The target is a DUF385 domain-containing protein from the Terrabacteria group.

Target sequence: MLTLEVRGRTSGKIITFPLVVTPIEDQRYLVSMLGNDAQWVKNVRAASGKAYIRCGKRTEVRLEDVPAQQRPPILKKYLQRAPGARPHIPVNKDAPLVEFEKVAADYPVFRIIPVS

Starting minibinder: DENFVKVLKAEFIVDDVDYTATAYLDKDGKILKVKLEDATATVTITGKGTATLTDDDNQFTVFLGADDELAVERRNLND

This is the structural model for those sequences.
Amino acid sequence: MLTLEVRGRTSGKIITFPLVVTPIEDQRYLVSMLGNDAQWVKNVRAASGKAYIRCGKRTEVRLEDVPAQQRPPILKKYLQRAPGARPHIPVNKDAPLVEFEKVAADYPVFRIIPVS
Amino acid sequence: DENFVKVLKAEFIVDDVDYTATAYLDKDGKILKVKLEDATATVTITGKGTATLTDDDNQFTVFLGADDELAVERRNLND
Repeated sequence: MLTLEVRGRTSGKIITFPLVVTPIEDQRYLVSMLGNDAQWVKNVRAASGKAYIRCGKRTEVRLEDVPAQQRPPILKKYLQRAPGARPHIPVNKDAPLVEFEKVAADYPVFRIIPVS
Repeated sequence: DENFVKVLKAEFIVDDVDYTATAYLDKDGKILKVKLEDATATVTITGKGTATLTDDDNQFTVFLGADDELAVERRNLND
């Protein structure tokens, strides 16, 4: 888990949400189970990926949009880590990756890149 | 009120306004009840163990994330 902080694209004010972090090897990812309509996704894209995360310390990061074809293993790991998200993504957590390919475009994934 | 075994809190900020949601979960991690501090929103317990909190501008979805902690995502109703 971590807290994502981003500026509202309209308000310019602080917006924070607790999100699931999905680790794969030495990389960390954020997933939206609400999809492209999630507020944090829209705000991150409007900020060109600029955000802050809190996991104890507040850290500046760049959130890099992961292309849909690279999302399936990340989405599968996300569903294994986030029991409450399972009803919102219409693929079983134990399904083969090919089933995740069918929905990958609907569920944004961002790679967390620390700034300096 | 039913058979909850776990109480979890989520804190989040929207446009500099602080929110605190307290969720009550059963042994399977399904949300049975949510209380929102100092805010008015319609709380709907979904048939799938999550909750939505709806006001004039927002729909928040509260769900069980990793490590027995809550996650929250927002969709703007007017955006």

All structures and effects on binding described here were computed, not measured.

## Candidate 1: E73K

The E73K variant was predicted to bind far more weakly than the starting design. Binder E73, on strand 7, had hydrogen-bonded to target S32, W40 and the M33 backbone. Lysine cannot accept hydrogen bonds as a carboxylate does, a plausible cause, although the variant could not be placed reliably.

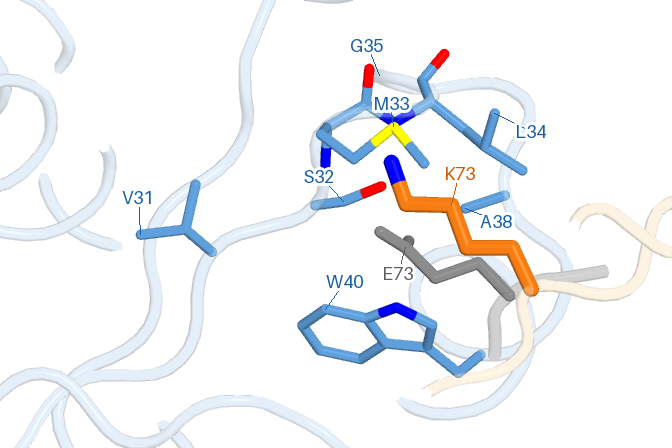
E73K laid onto the earlier pose near target S32, M33 and W40, with the old side chain gray, the new one orange and target residues blue. In every panel, a dashed line is a polar contact in that particular model; the text counts only contacts that most of the models share.

## Candidate 2: I13M/L70N/R75G

For I13M/L70N/R75G, the predicted effect on binding was strongly unfavorable. Binder I13 had paired with target T16, L70 had grazed target M1 and P18, and R75 had rested against target D37. No trustworthy complex emerged, and the substitutions could not be separated.

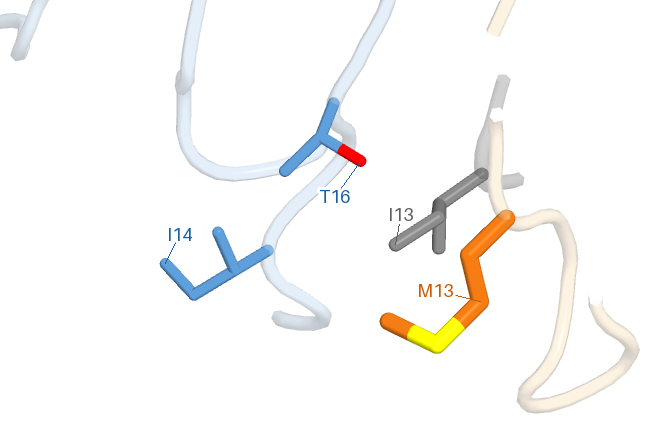
I13M beside target I14 and T16.

## Candidate 3: E73L

Against the starting design, E73L was modelled as a far weaker binder, with no dependable docking geometry. Leucine's branched side chain cannot make glutamate's hydrogen bonds, and perhaps fitted too poorly near target S32 and W40 to compensate.

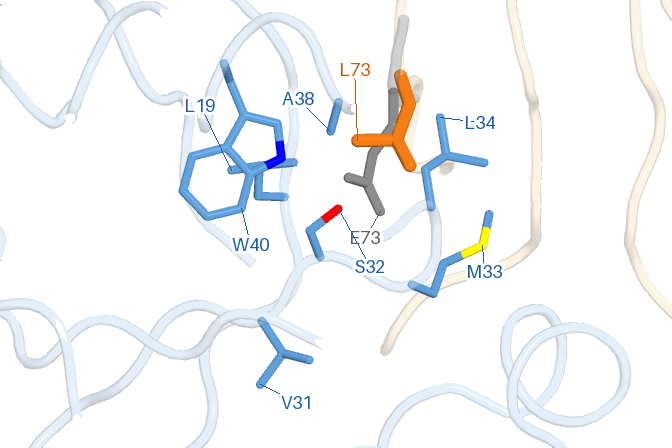
E73L laid onto the earlier pose among target L19, S32, M33, L34 and W40.

## Candidate 4: I13T/R74H

I13T/R74H outperformed the starting design in predicted binding. On binder strand 1, T13 kept the backbone pairing with target T16 and added a hydrogen bond to it, giving up packing on target I14. Binder H74 lost arginine's side-chain hydrogen bond to target Q39 but kept the backbone bond and the packing on target F17 and Q39. Threonine's hydroxyl may explain the gain, though neither substitution was tested alone. Both were carried forward.

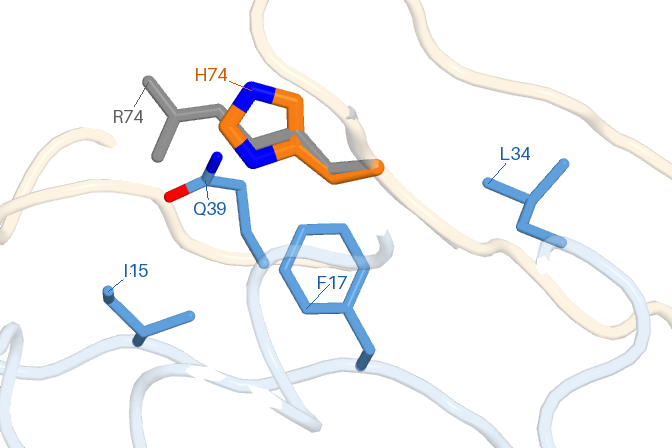
R74H near target F17 and Q39.

## Candidate 5: T13I/A66T/D67E

The prediction for T13I/A66T/D67E was unfavorable relative to the best design so far. Restoring isoleucine removed the extra hydrogen bond to target T16, which fits a useful role for that hydroxyl without proving it. Binder T66 still touched target M1, but E67 made no lasting contact and binder F60 left target F17.

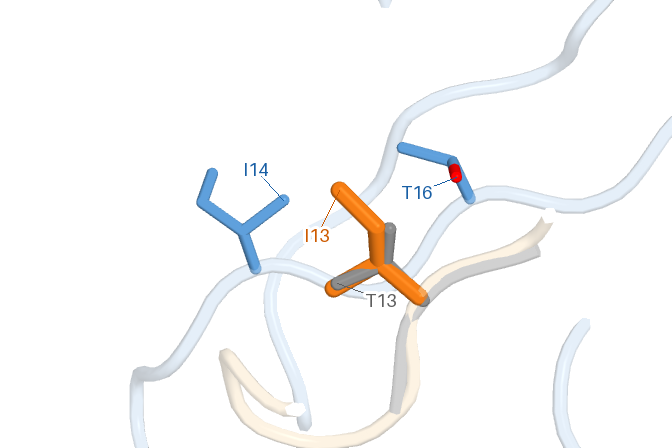
T13I beside target I14 and T16.

## Candidate 6: F63K/L64F/E69P

F63K/L64F/E69P was predicted to bind far more weakly than the best design so far, and its placement was uncertain. Binder F63 had covered target M33, G84 and A85, L64 had paired with the target G84 backbone, and E69 had touched target M1. A charge on that nonpolar patch or a proline within strand 7 could each be damaging.

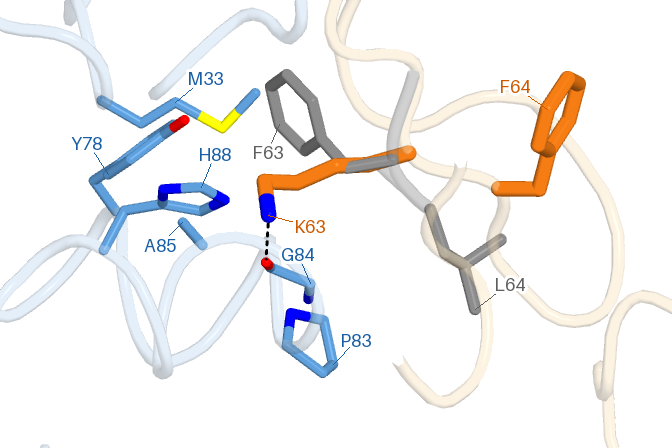
F63K and L64F near target M33, P83, G84 and A85.

## Candidate 7: A10R/V72K/D79S

A10R/V72K/D79S fell far short in computed binding and gave no credible pose. Binder A10 had only brushed target P18, whereas V72 had packed against target F17 and P18, and D79 had formed salt bridges with target R9 and K42. Crowding a hydrophobic surface with long charged side chains may have hurt, as may losing the ion pairs.

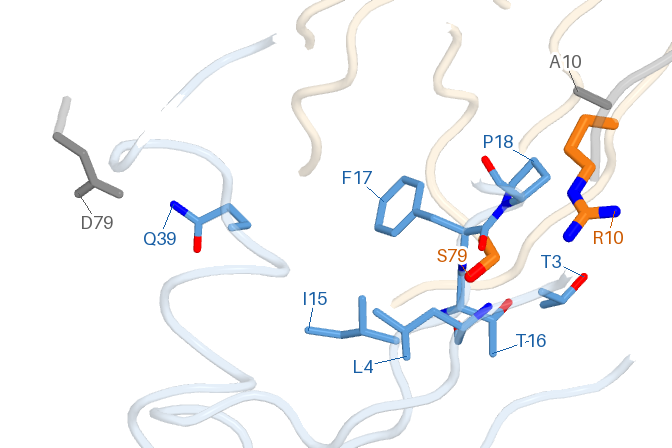
D79S and A10R laid onto the earlier pose, with target F17, P18 and Q39.

## Candidate 8: V14A/K48E/H74I

For V14A/K48E/H74I, the computed verdict was unfavorable. Binder positions 14 and 74 both lost their packing on target F17, and position 48 left target P87. Binder D15 also lost its backbone bond to target I14. Uncovering the F17 ring is one likely contributor.

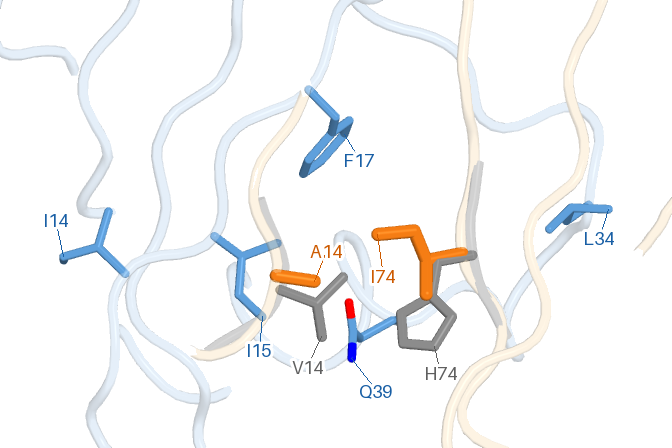
H74I and V14A around target I15, F17 and Q39.

## Candidate 9: N76G

N76G was expected to bind more weakly than the best design so far. Both asparagine and glycine only skimmed target Q39, but binder D79 lost its hydrogen bond to that residue. Glycine's flexibility may have loosened the end of strand 7.

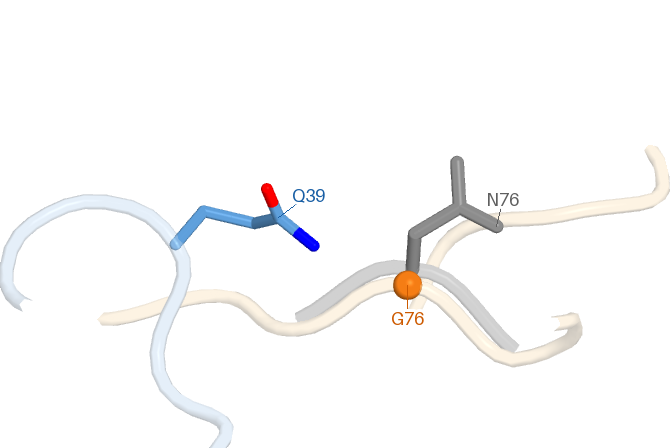
N76G beside target Q39.

## Candidate 10: E11T

E11T surpassed the best design so far in predicted binding and was kept. The position remained only marginally in touch with target P18, while binder T50, R75 and N76 gained packing on target P87, D37 and Q39, respectively. Threonine favors β-strands, so it may have helped indirectly by steadying strand 1.

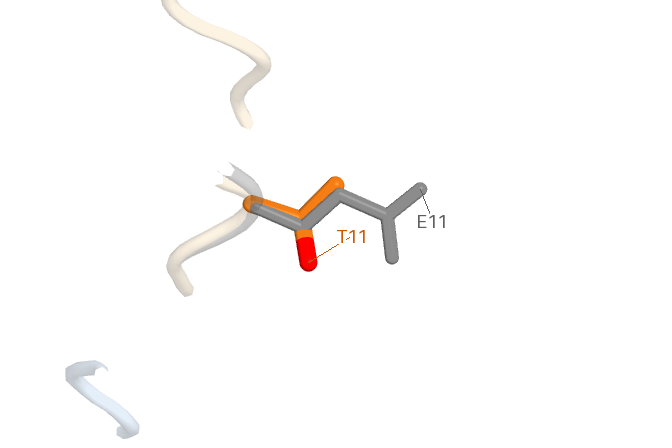
E11T, with no target residue near enough to draw.

## Candidate 11: G29D/V34A/A41P

The predicted effect of G29D/V34A/A41P was favorable, and all three were carried forward. None of these positions held a lasting contact with the target before or after. Elsewhere, binder A66 traded packing on target M1 for a backbone bond to target R81, and binder D79 gained a backbone hydrogen bond with target K42. The contacts do not show how the substitutions brought this about.

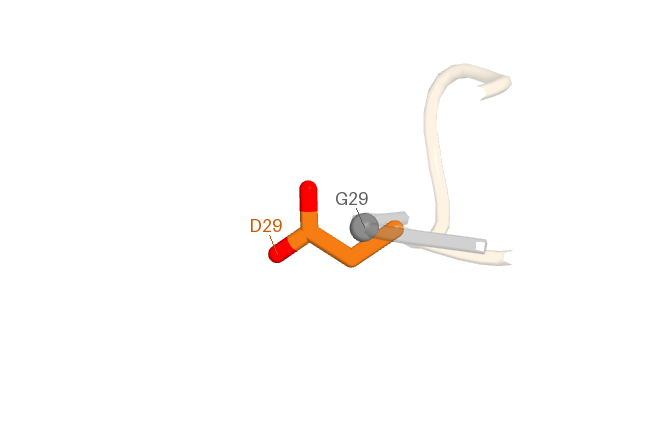
G29D, with no target residue close by.

## Candidate 12: A66G/D79F

A66G/D79F and the best design so far were modelled as binding about equally, so it was not kept. Binder G66 lost the bond to target R81, and F79 replaced the salt bridge to target R9 with packing. An aromatic ring can lie against arginine, which may have offset the losses.

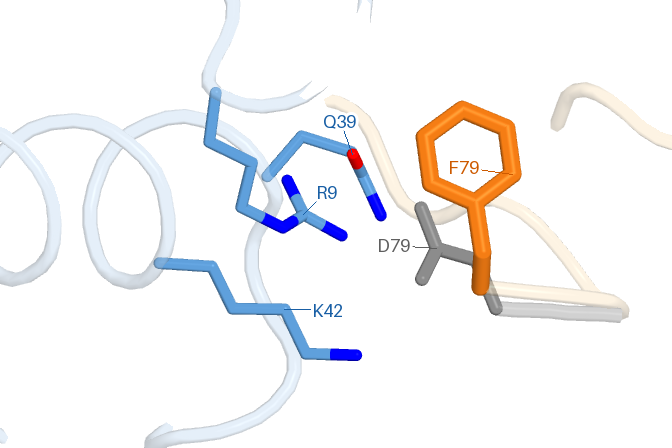
D79F near target R9, Q39 and K42.

## Candidate 13: L70I

L70I roughly matched the best design so far in predicted binding and was set aside. Either isomer only grazed target M1 and P18, and binder N76 lost its packing on target Q39 at no evident cost.

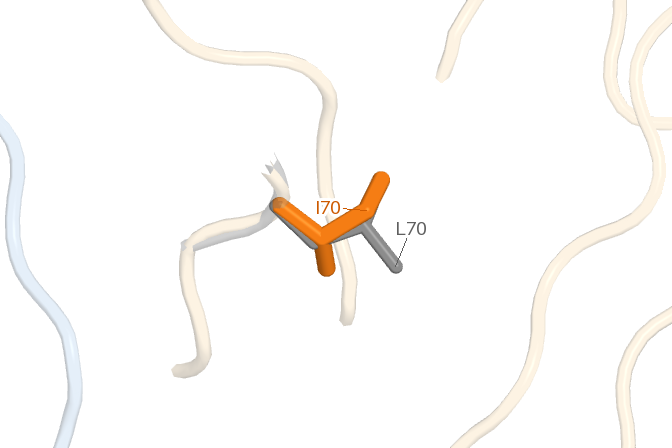
L70I, with no target residue within drawing distance.

## Candidate 14: L8A

The prediction for L8A was neutral, and leucine stayed. Neither side chain steadily engaged the target from this part of strand 1.

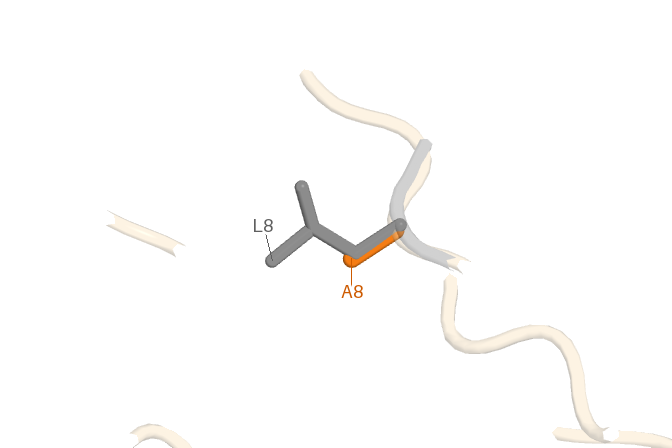
L8A, with no target residue near enough to show.

## Candidate 15: G47R/E69R

G47R/E69R was computed to bind about as well as the best design so far and was not adopted. Binder R47 found no stable partner, and R69 lay against target M1 as glutamate had, suggesting that charge mattered little there. Binder T50 lost its hydrogen bond to target H88, while binder K48 gained packing on target P87.

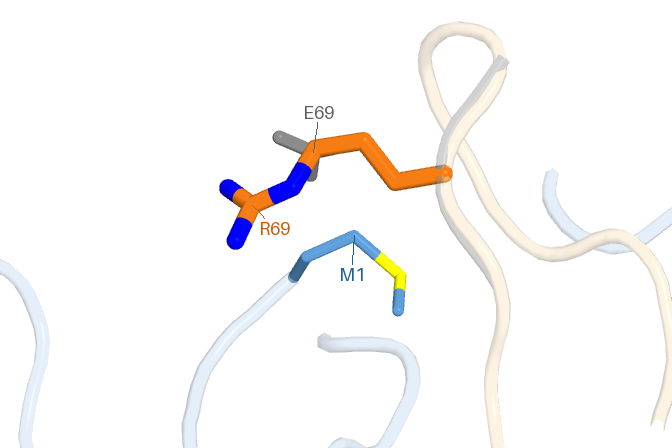
E69R beside target M1.

## Candidate 16: F12A/V14A

F12A/V14A underperformed the best design so far in modelled binding. Binder A12 still reached target F17, but A14 did not, and binder D15 and D16 lost their backbone pairing with target I14. D15 had also slipped in the earlier candidate containing V14A, so valine may both cover F17 and position the following loop, though V14A was never isolated.

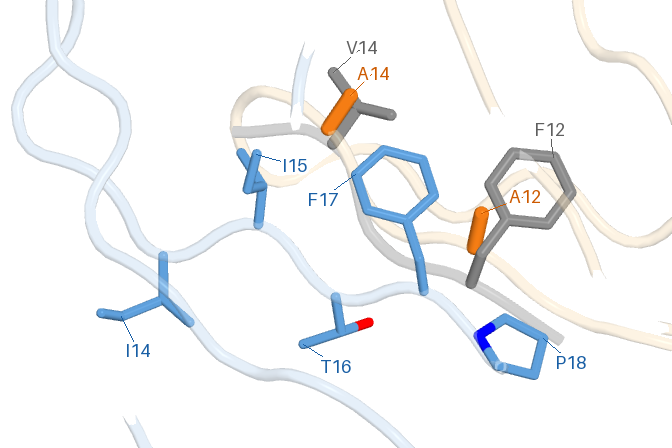
F12A and V14A along target I14 to P18.

## Candidate 17: T13N/L64A/E73L

For T13N/L64A/E73L, the prediction was strongly unfavorable. Binder L73 touched target M33 and L34 but lost glutamate's hydrogen bonds and its contact with target S32 and W40. Binder N13 kept only the backbone-mediated bonds to target T16, and A64 stayed paired with target G84. Since E73L alone had been so costly, it was the likeliest cause.

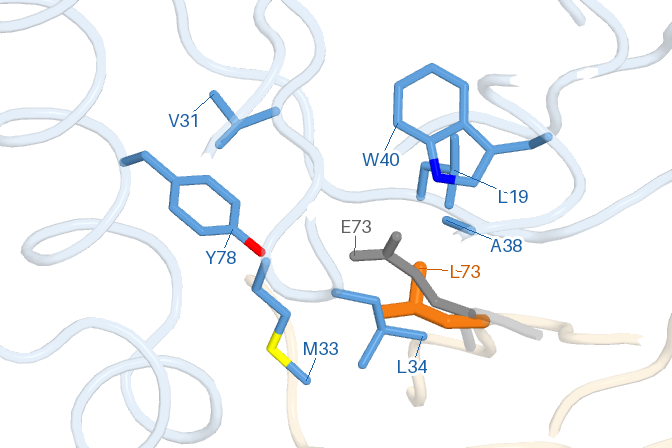
E73L among target M33, L34 and W40.

## Candidate 18: E73M/D79Y

E73M/D79Y was predicted to bind about the same as the best design so far and was not retained. Binder M73 made no hydrogen bonds but packed against target L19, S32, M33, L34 and W40. Flexible, unbranched methionine may fill this pocket well enough to replace polar bonds where leucine could not. Binder Y79 lay against target R9, much as phenylalanine had.

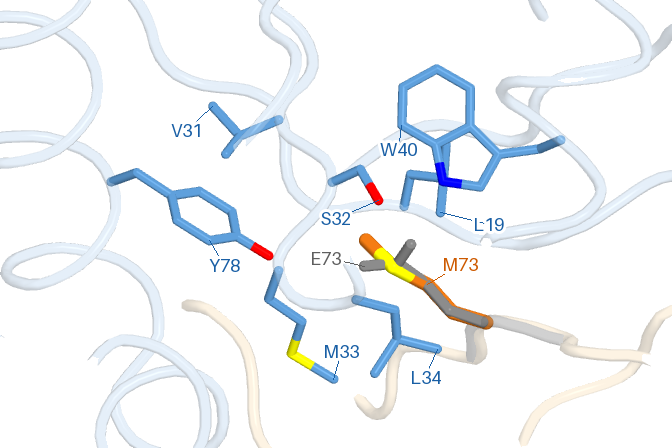
E73M among target L19, S32, M33, L34 and W40.

## Candidate 19: F63I/L64T

F63I/L64T paralleled the best design so far in predicted binding and did not replace it. Binder I63 still covered target M33, G84 and A85, suggesting that this patch needs a hydrophobe but not necessarily a ring. Binder T64 preserved the backbone bond to target G84.

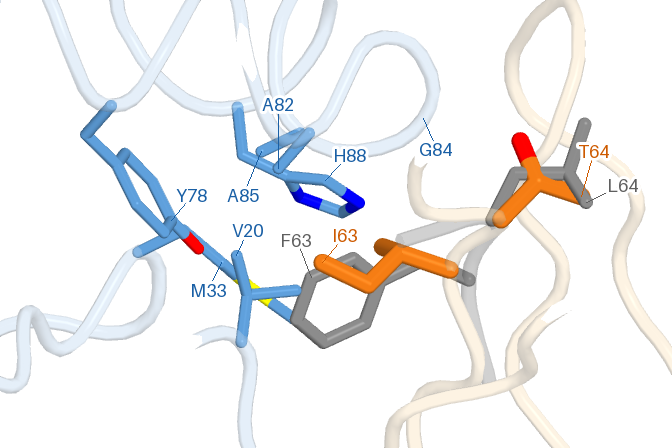
F63I and L64T near target M33, G84 and A85.

## The final design

The best design overall was candidate 11, carrying E11T/I13T/G29D/V34A/A41P/R74H. It was predicted to bind far better than the start, with a confidently modelled interface.

Final sequence: DENFVKVLKATFTVDDVDYTATAYLDKDDKILKAKLEDATPTVTITGKGTATLTDDDNQFTVFLGADDELAVEHRNLND

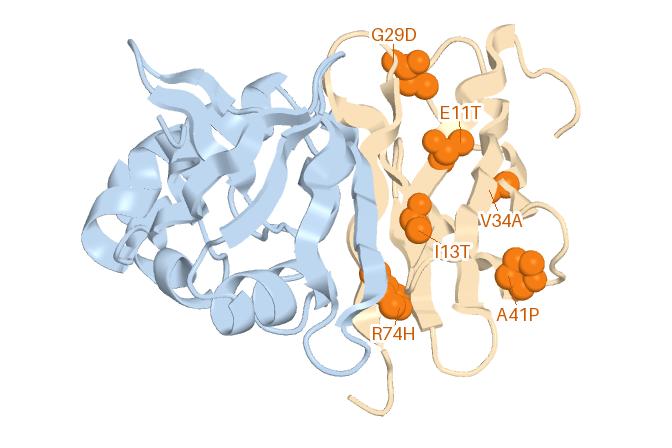
The final complex, with the target pale blue, the binder pale orange and side chains that differ from the start as orange spheres.

## What this target wants

The predictions favor a binder whose strands pair with the target's backbone: binder position 13 with target T16, 64 with G84, 66 with R81, 72 with P18 and 74 with Q39, supported by binder loop residues D15 and D16 at target I14. They favor surrounding target F17 with binder F12, V14, V72 and H74, and placing phenylalanine or isoleucine at binder 63 against target M33. Threonine is favored at binder 11 and probably at 13.

At binder 73, they favor glutamate hydrogen-bonded to target S32, W40 and the M33 backbone, with methionine an apparent alternative. Binder 79 can meet target R9 with either aspartate or an aromatic ring, and binder 8, 69 and 70 each tolerated some change.

The clearest things to avoid are lysine or leucine at binder 73 and glycine at 76. Alanine at 14, lysine at 63 or 72, and proline at 69 also look risky, though each was seen only alongside other substitutions.